The target is a DUF1311 domain-containing protein from Alphaproteobacteria. Its site is a stretch of helices and neighbouring loops, where hydrophobic side chains sit alongside a few charged ones.

Target sequence: MLRFLLPALFFLPMPVLAQDVDCANAMAQRDLNICAEQDWQEADVGLNRAYQETLAKMKAIDADLPPALQGAETALRTAQRAWITYRDAHCSASGFRVRGGSAEPLLIYGCLRQTTIDRTEELLELTEF

The starting design was an 85-residue minibinder: MTNREIAEEFERLAEEGASPADLIDFIVRAYQDADAFSDADANEVGPLVLYEWLNMQLARGNLDPETRAKAKEVRALIRERLRRR

A model of the two together, with the target as the first chain:
Amino acid sequence: MLRFLLPALFFLPMPVLAQDVDCANAMAQRDLNICAEQDWQEADVGLNRAYQETLAKMKAIDADLPPALQGAETALRTAQRAWITYRDAHCSASGFRVRGGSAEPLLIYGCLRQTTIDRTEELLELTEF
Amino acid sequence: MTNREIAEEFERLAEEGASPADLIDFIVRAYQDADAFSDADANEVGPLVLYEWLNMQLARGNLDPETRAKAKEVRALIRERLRRR
């Protein structure tokens, strides 16, 4: 009897995860980790917008070039793939100072946020011509 | 206070409802203590958590200018002390 009701109750605990934390006042390690992830997700939205703007710029540059001189879009796409690999490995390494502890996600997400903000600025600089 | 003791007191003050400004004032006073980062104080987890907490406050907190300046200064101190290890 009780086991047949668990599926409905199971949905109730899950929706409250990240959205219920007051990140302006987060202090517990669990809350700090959740809020650091949210901060990175917000930075990632900004990066994706900057990347699309930069990609459009690179396509426009190529459209104005003879075929033999084209390559701006390919260079940007290659750079972005390499940067993602760098970001993930670098931030994983930065978390090893506290490996296996409850603070490891905080350090990783903090690193991911900062590197994502820095990359966004680099991308927008490419569009400033 | 040692780095571990600072982190434990920070958490206790936060649980008691201390404001971000009061917590930043505590961090400033605590890291003026000679026991933090002493040769006998090997704890890095506490300072790393406080460093990231300060980053979060500076990125999104509505801190008055004096509190914001204090946060930047103590963050730089913590980072420098961590890098020297």

Every structure and outcome here was computed, and none was measured.

At the start, the binder's third helix made most of the contacts. Its Val45, Leu48, Val49 and Glu52 covered a patch formed by target Arg97, Val98, Leu106 and Leu107. Further along, Trp53, Met56 and Arg60 met target Cys23, Met27, Leu32, Cys35 and Asp39. Each trial was built on the best design so far, called the baseline, and compared with it. All replacements were in the binder.

Trial 1 put aspartate in place of Glu44 and isoleucine in place of Leu82, and the variant behaved as a compromised binder in the prediction. Glu44, in a loop, had formed a salt bridge with target Arg97, which aspartate was probably too short to keep. Position 82 lost its faint contact with that arginine, and binder Arg60 lost its hydrogen bond to the backbone of target Cys23.

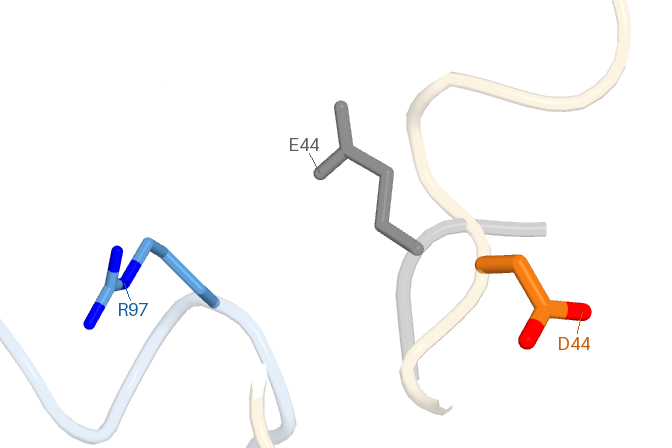
Aspartate in place of Glu44 near target Arg97, with the old side chain gray, the new one orange and the target blue. Only one of the repeated predictions is pictured each time, with dashes for its possible hydrogen bonds; the description keeps to bonds found in a majority of the models.

Trial 2 put alanine in place of both Pro20 and Glu52, giving a worse predicted binder than the baseline. Ala52 still touched target Leu106, though presumably with less surface than glutamate offered. Position 20 also stopped brushing target Asn25 and Ala24, so either replacement could have been responsible.

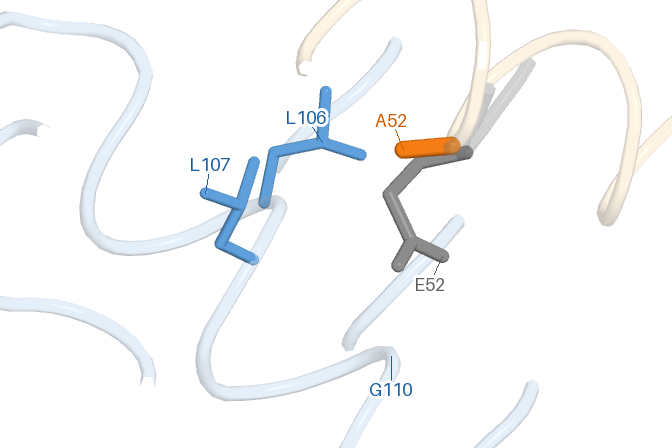
Alanine in place of Glu52, with target Leu106, Leu107 and Gly110.

Trial 3 combined tryptophan in place of Glu44, isoleucine in place of Glu52, histidine in place of Arg60 and methionine in place of Leu82. Binding was expected to stay about the same. The binder shifted, Ile52 spread across target Leu106, Leu107 and Gly110, and binder Tyr51 hydrogen-bonded to target Gln114. Such gains may have offset the lost salt bridges to target Arg97 and Asp39, the latter giving way to a hydrogen bond from His60. The baseline was kept.

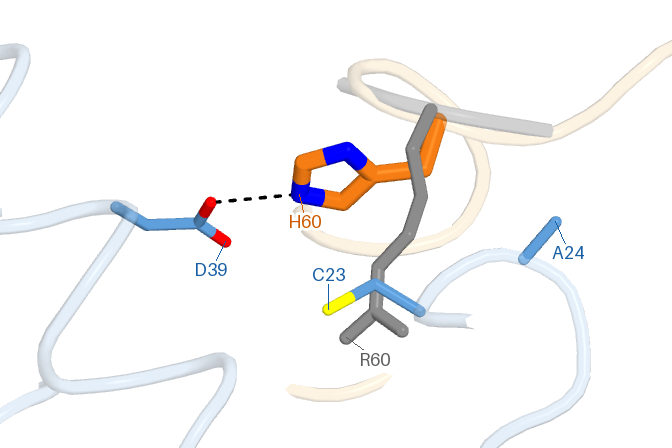
Histidine in place of Arg60 near target Cys23, Ala24 and Asp39, with the old binder laid onto the new pose.

Trial 4, with lysine in place of Glu44 and glutamine in place of Arg60, was modelled as a poorer binder. Gln60 preserved the hydrogen bond to the backbone of target Cys23, but the salt bridges to target Arg97 and Asp39 disappeared. Lysine cannot pair with a positive arginine, glutamine is neutral, and this time no new contacts compensated.

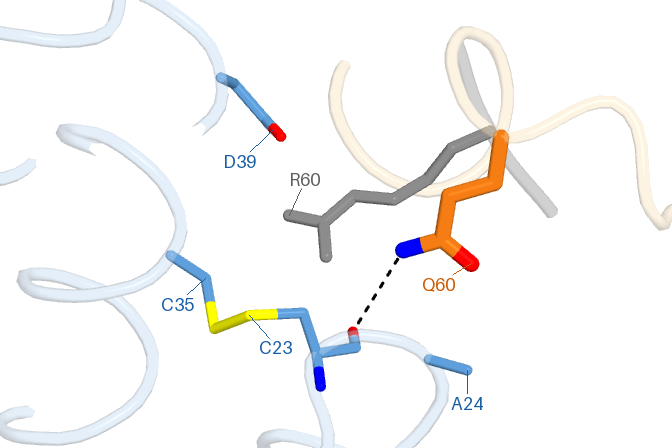
Glutamine in place of Arg60, with target Cys23, Ala24, Cys35 and Asp39.

Trial 5 put methionine in place of Leu23 and valine in place of Ala59. The variant was predicted to be about as good a binder as the baseline. Met23 rested on target Met27 just as leucine had, and Val59 made firmer contact with target Arg113, while binder Arg60 lost its bond to the target backbone. Neither replacement was carried forward.

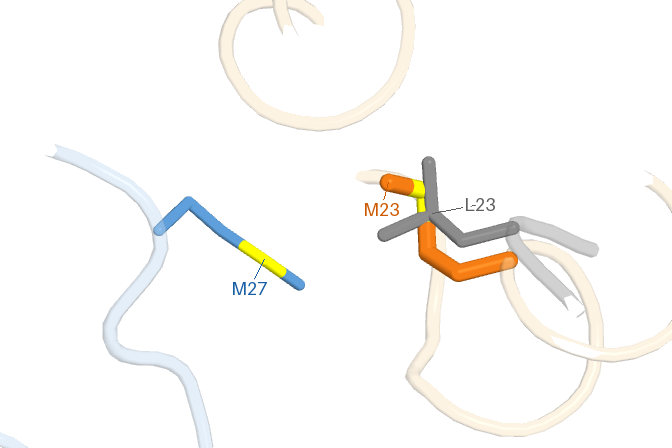
Methionine in place of Leu23, beside target Met27.

Trial 6 put alanine in place of Glu44 and leucine in place of Glu52, which was expected to weaken binding greatly. The binder could not be placed reliably, leaving its new contacts unknown. The glutamates had met target Arg97 and Leu106, but trial 3 had replaced both without a net cost, so their loss alone did not explain the drop.

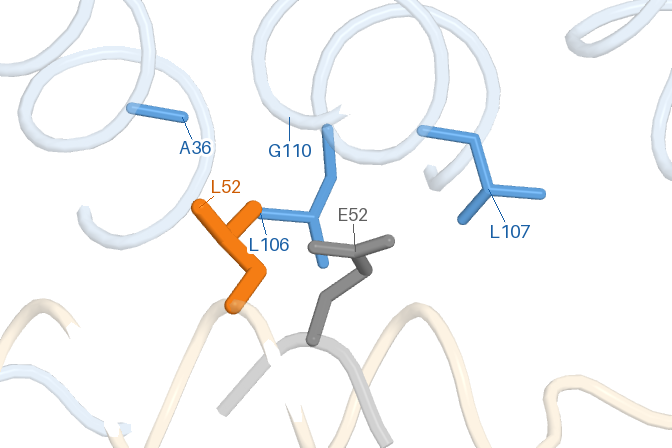
Leucine in place of Glu52, with target Ala36, Leu106, Leu107 and Gly110.

Trial 7 brought glutamine in place of Asn3, leucine in place of Glu44, threonine in place of Val45 and tyrosine in place of Leu48. In the prediction it behaved much like the baseline, which stayed. The salt bridge to target Arg97 went, and Thr45 only grazed target Val98. The larger Tyr48 reached Val98 as well as target Arg97 and Leu107, perhaps making up the difference. Position 3 remained off the interface.

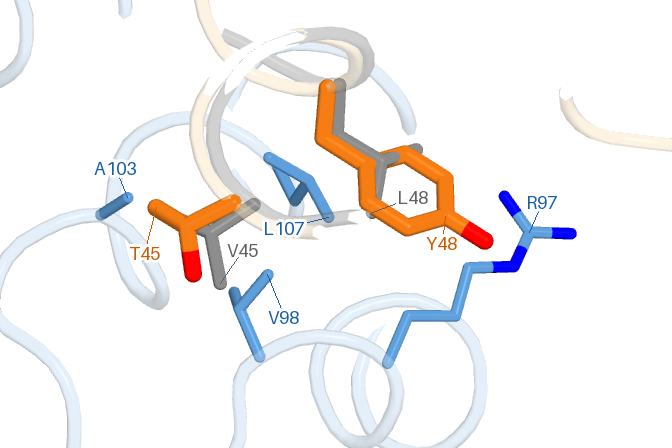
Tyrosine in place of Leu48 and threonine in place of Val45, with target Arg97, Val98, Ala103 and Leu107.

Trial 8 put tryptophan in place of Glu11 and isoleucine in place of Met56, giving a better predicted binder than the baseline. Glu11, on the first helix, had made no steady contact, whereas tryptophan reached target Met27 and Leu32. Ile56 kept methionine's contacts with target Leu32 and Cys35 and added Cys23. Both plausibly buried more hydrophobic surface, though their contributions could not be separated. Binder Gln57 also gained a hydrogen bond to the backbone of target Ala24. This design became the baseline.

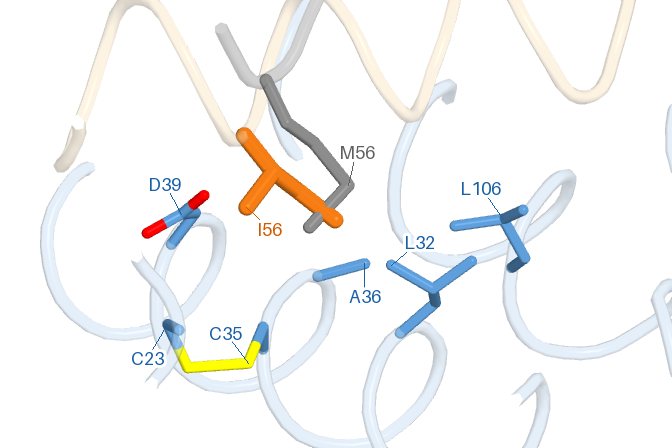
Isoleucine in place of Met56, among target residues including Cys23, Leu32 and Cys35.

Trial 9 put methionine in place of Trp11 and phenylalanine in place of Leu48, and binding was expected to weaken sharply. Phe48 retained leucine's contacts with target Arg97 and Leu107, but Met11 left target Leu32 and scarcely reached Met27. Losing the broad tryptophan ring was the more visible cause, although phenylalanine may have contributed.

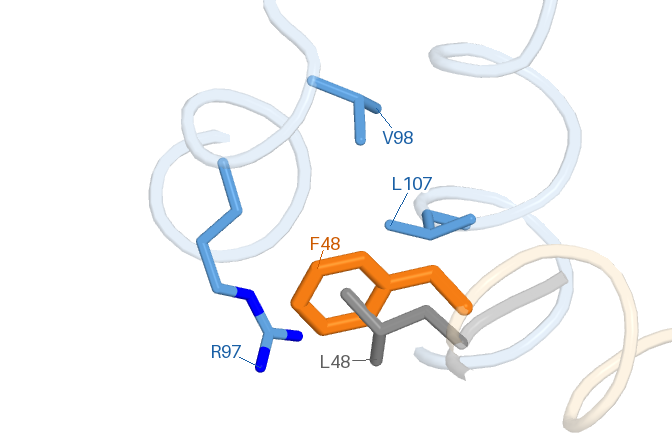
Phenylalanine in place of Leu48, with target Arg97, Val98 and Leu107.

Trial 10, with glutamine in place of Trp11 and tyrosine in place of Ile56, was modelled as a severely compromised binder. No dependable arrangement of the complex emerged. Both original residues had covered the hydrophobic area around target Leu32, where glutamine may have been too polar and tyrosine too bulky.

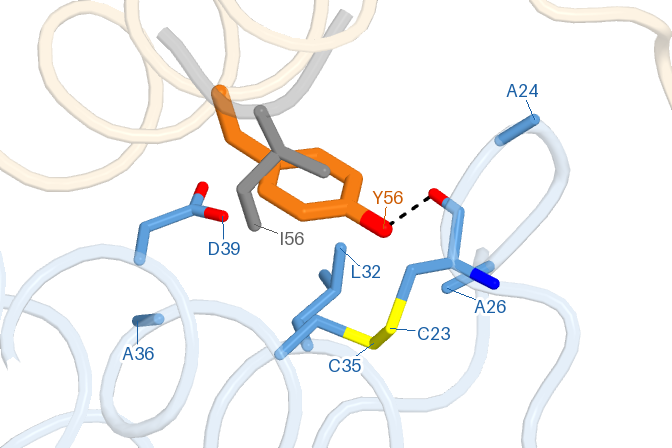
Tyrosine in place of Ile56, among target residues including Cys23, Leu32 and Cys35.

Trial 11 put aspartate in place of Leu23 and phenylalanine in place of Leu48, making a far worse predicted binder than the baseline. Asp23 almost lost touch with target Met27, a poor partner for a short, charged side chain. Binder Ile56, Gln57 and Arg60 also shed contacts. Phe48 again kept its partners, but having appeared in both this trial and trial 9, it could not be cleared of blame.

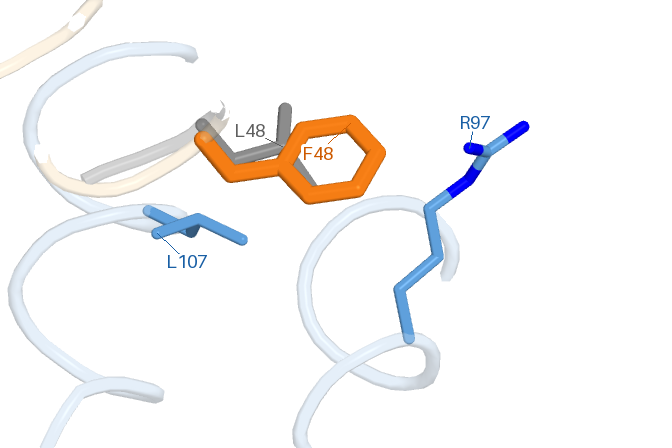
Phenylalanine in place of Leu48, beside target Arg97 and Leu107.

Trial 12 put glutamate in place of Leu48 and isoleucine in place of Val49, which was expected to strengthen binding. Glu48 formed a salt bridge with target Arg97 while still lying against Leu107. Ile49, a carbon larger than valine, held target Leu106 and extended to Ala103. Together these apparently outweighed a new approach of binder Arg85 to the similarly charged Arg97. Both replacements entered the baseline.

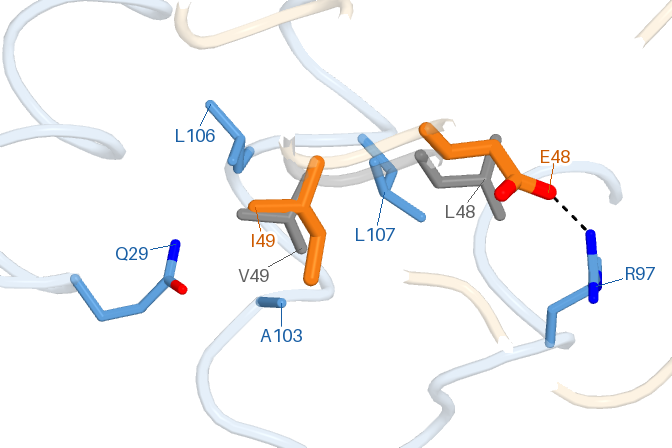
Isoleucine in place of Val49 and glutamate in place of Leu48, near target Arg97, Ala103, Leu106 and Leu107.

Trial 13, with glycine in place of Ala14 and isoleucine in place of Leu23, behaved as an improved binder in the prediction. Their own contacts hardly changed: Gly14 skimmed target Met27 and Ile23 sat against it. However, binder Trp53 gained a hydrogen bond to the backbone of target Ala26, and binder Trp11 settled on target Leu32 while leaving Met27. The benefit may therefore have come from neighbours adjusting. Both replacements were kept.

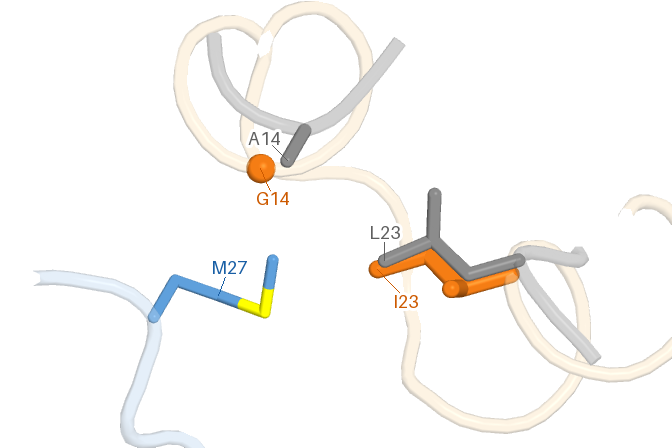
Isoleucine in place of Leu23 and glycine in place of Ala14, around target Met27.

Trial 14 put isoleucine in place of Val45 and alanine in place of Glu52, giving a worse computed binder than the baseline. Ile45 added contact with target Leu107, but Ala52 no longer reached target Gly110. Despite some new hydrogen bonds elsewhere, binder Ile49 lost target Ala103 and binder Trp53 lost its backbone bond. Taken with trial 2, this hinted that alanine was too small for position 52.

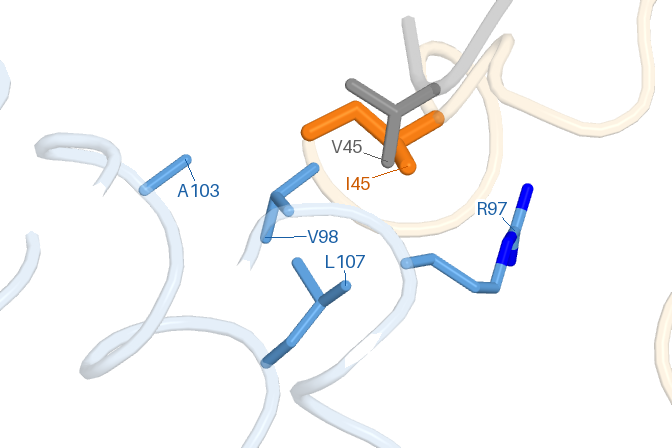
Isoleucine in place of Val45, with target Arg97, Val98, Ala103 and Leu107.

Trial 15 put proline in place of Val45 and alanine in place of Glu48, leaving expected binding about unchanged. Pro45 still met target Val98, and Ala48 still met target Leu107. The salt bridge to target Arg97 vanished, but so did the close approach of binder Arg85, and the effects may have cancelled. The baseline retained Val45 and Glu48.

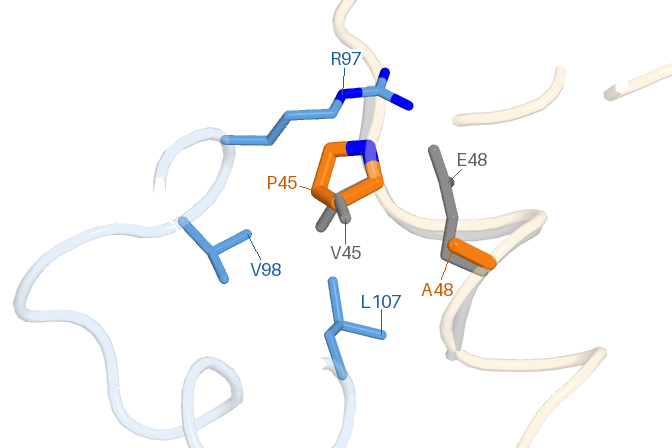
Alanine in place of Glu48 and proline in place of Val45, with target Arg97, Val98 and Leu107.

Trial 16 combined glutamine in place of both Glu52 and Asn55, aspartate in place of Gln57 and alanine in place of Arg60. It was modelled as a much poorer binder, with no trustworthy placement on the target. Alanine could not reproduce arginine's salt bridge to target Asp39, and aspartate could not donate glutamine's hydrogen bond to the target backbone. Those were plausible causes, though neither was isolated.

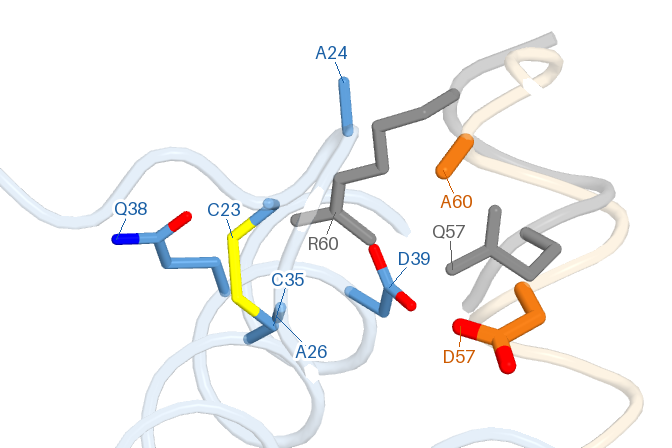
Alanine in place of Arg60 and aspartate in place of Gln57, near target Cys23, Ala24 and Asp39.

Trial 17 combined proline in place of Ala42, threonine in place of Asn62, alanine in place of Glu66 and lysine in place of Arg79. The variant was a better predicted binder than the baseline. The backbone of Pro42 took over a hydrogen bond to target Arg97 from binder Asn43, perhaps helped by proline stiffening the loop. Thr62 sat more firmly against target Ala24, and binder Val45 gained target Leu107. Ala66 and Lys79, on the fourth helix, made no steady target contact. All four were carried forward.

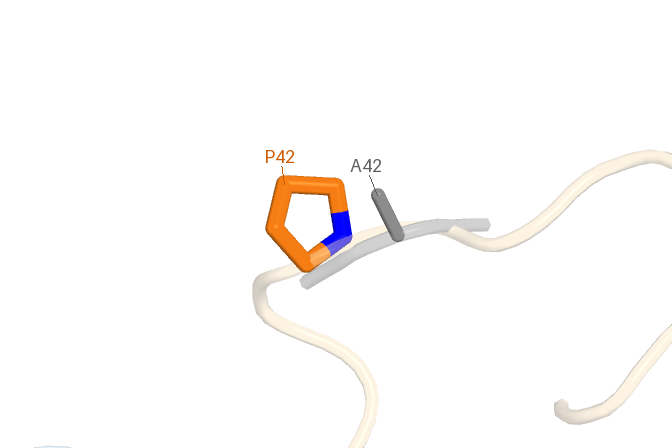
Proline in place of Ala42, with no target residue close enough to be drawn.

Trial 18 put arginine in place of Ile56 and methionine in place of Arg60, and binding was expected to weaken greatly. Arg56 took over the salt bridge to target Asp39 but gave up target Cys23 and Leu32, while Met60 touched only target Ala24. Binder Trp11 lost Leu32 too. Relocating the charge pair apparently could not make up for the lost hydrophobic packing.

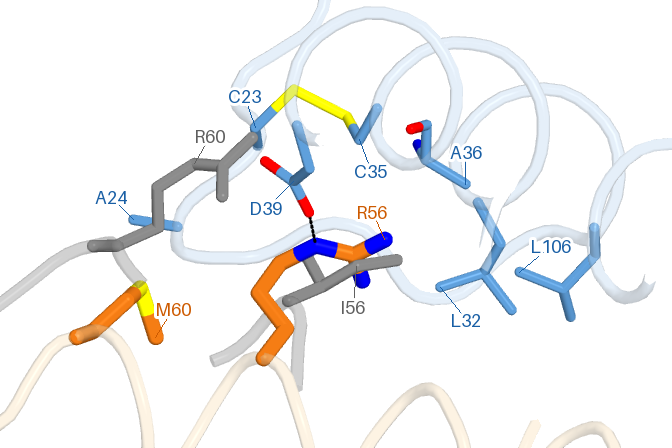
Arginine in place of Ile56 and methionine in place of Arg60, near target Cys23, Leu32, Cys35 and Asp39.

The best design overall came from trial 17 and was predicted to bind far better than the start. It held tryptophan at 11, glycine at 14, isoleucine at 23, 49 and 56, proline at 42, glutamate at 48, threonine at 62, alanine at 66 and lysine at 79.

Final sequence: MTNREIAEEFWRLGEEGASPADIIDFIVRAYQDADAFSDADPNEVGPEILYEWLNIQLARGTLDPATRAKAKEVRALIKERLRRR

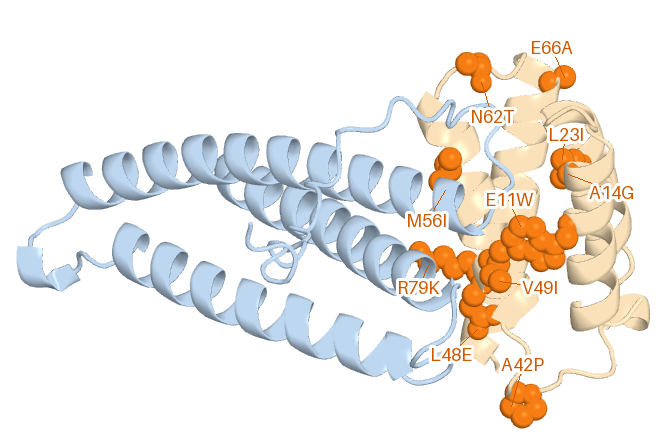
The final complex, with the target pale blue, the binder pale orange and side chains that differ from the start as orange spheres.

For this target, the predictions favor hydrophobic cover over its Cys23, Met27, Leu32 and Cys35. The binder supplied that with aromatic rings at 10, 11 and 53 and isoleucines at 23 and 56. Over target Val98, Ala103, Leu106, Leu107 and Gly110, they favor a compact nonpolar residue at binder position 45, isoleucine at 49 and a side chain with the reach of glutamate at 52.

Around that packing, the favored polar contacts are binder Arg60 with target Asp39, and binder Trp53 and Gln57 with the target's loop backbone. Target Arg97 is met by the binder's backbone at 42 and 44 and by Glu48, although that salt bridge appeared dispensable in one combination.

The predictions disfavored designs that gave up Trp11, placed a charge at 23 or 56, or used tyrosine at 56, phenylalanine at 48 or alanine at 52. Designs whose residue 60 could no longer bond to target Asp39 also fared poorly. Because every trial changed several residues, these preferences are better supported as combinations than as rules for single positions.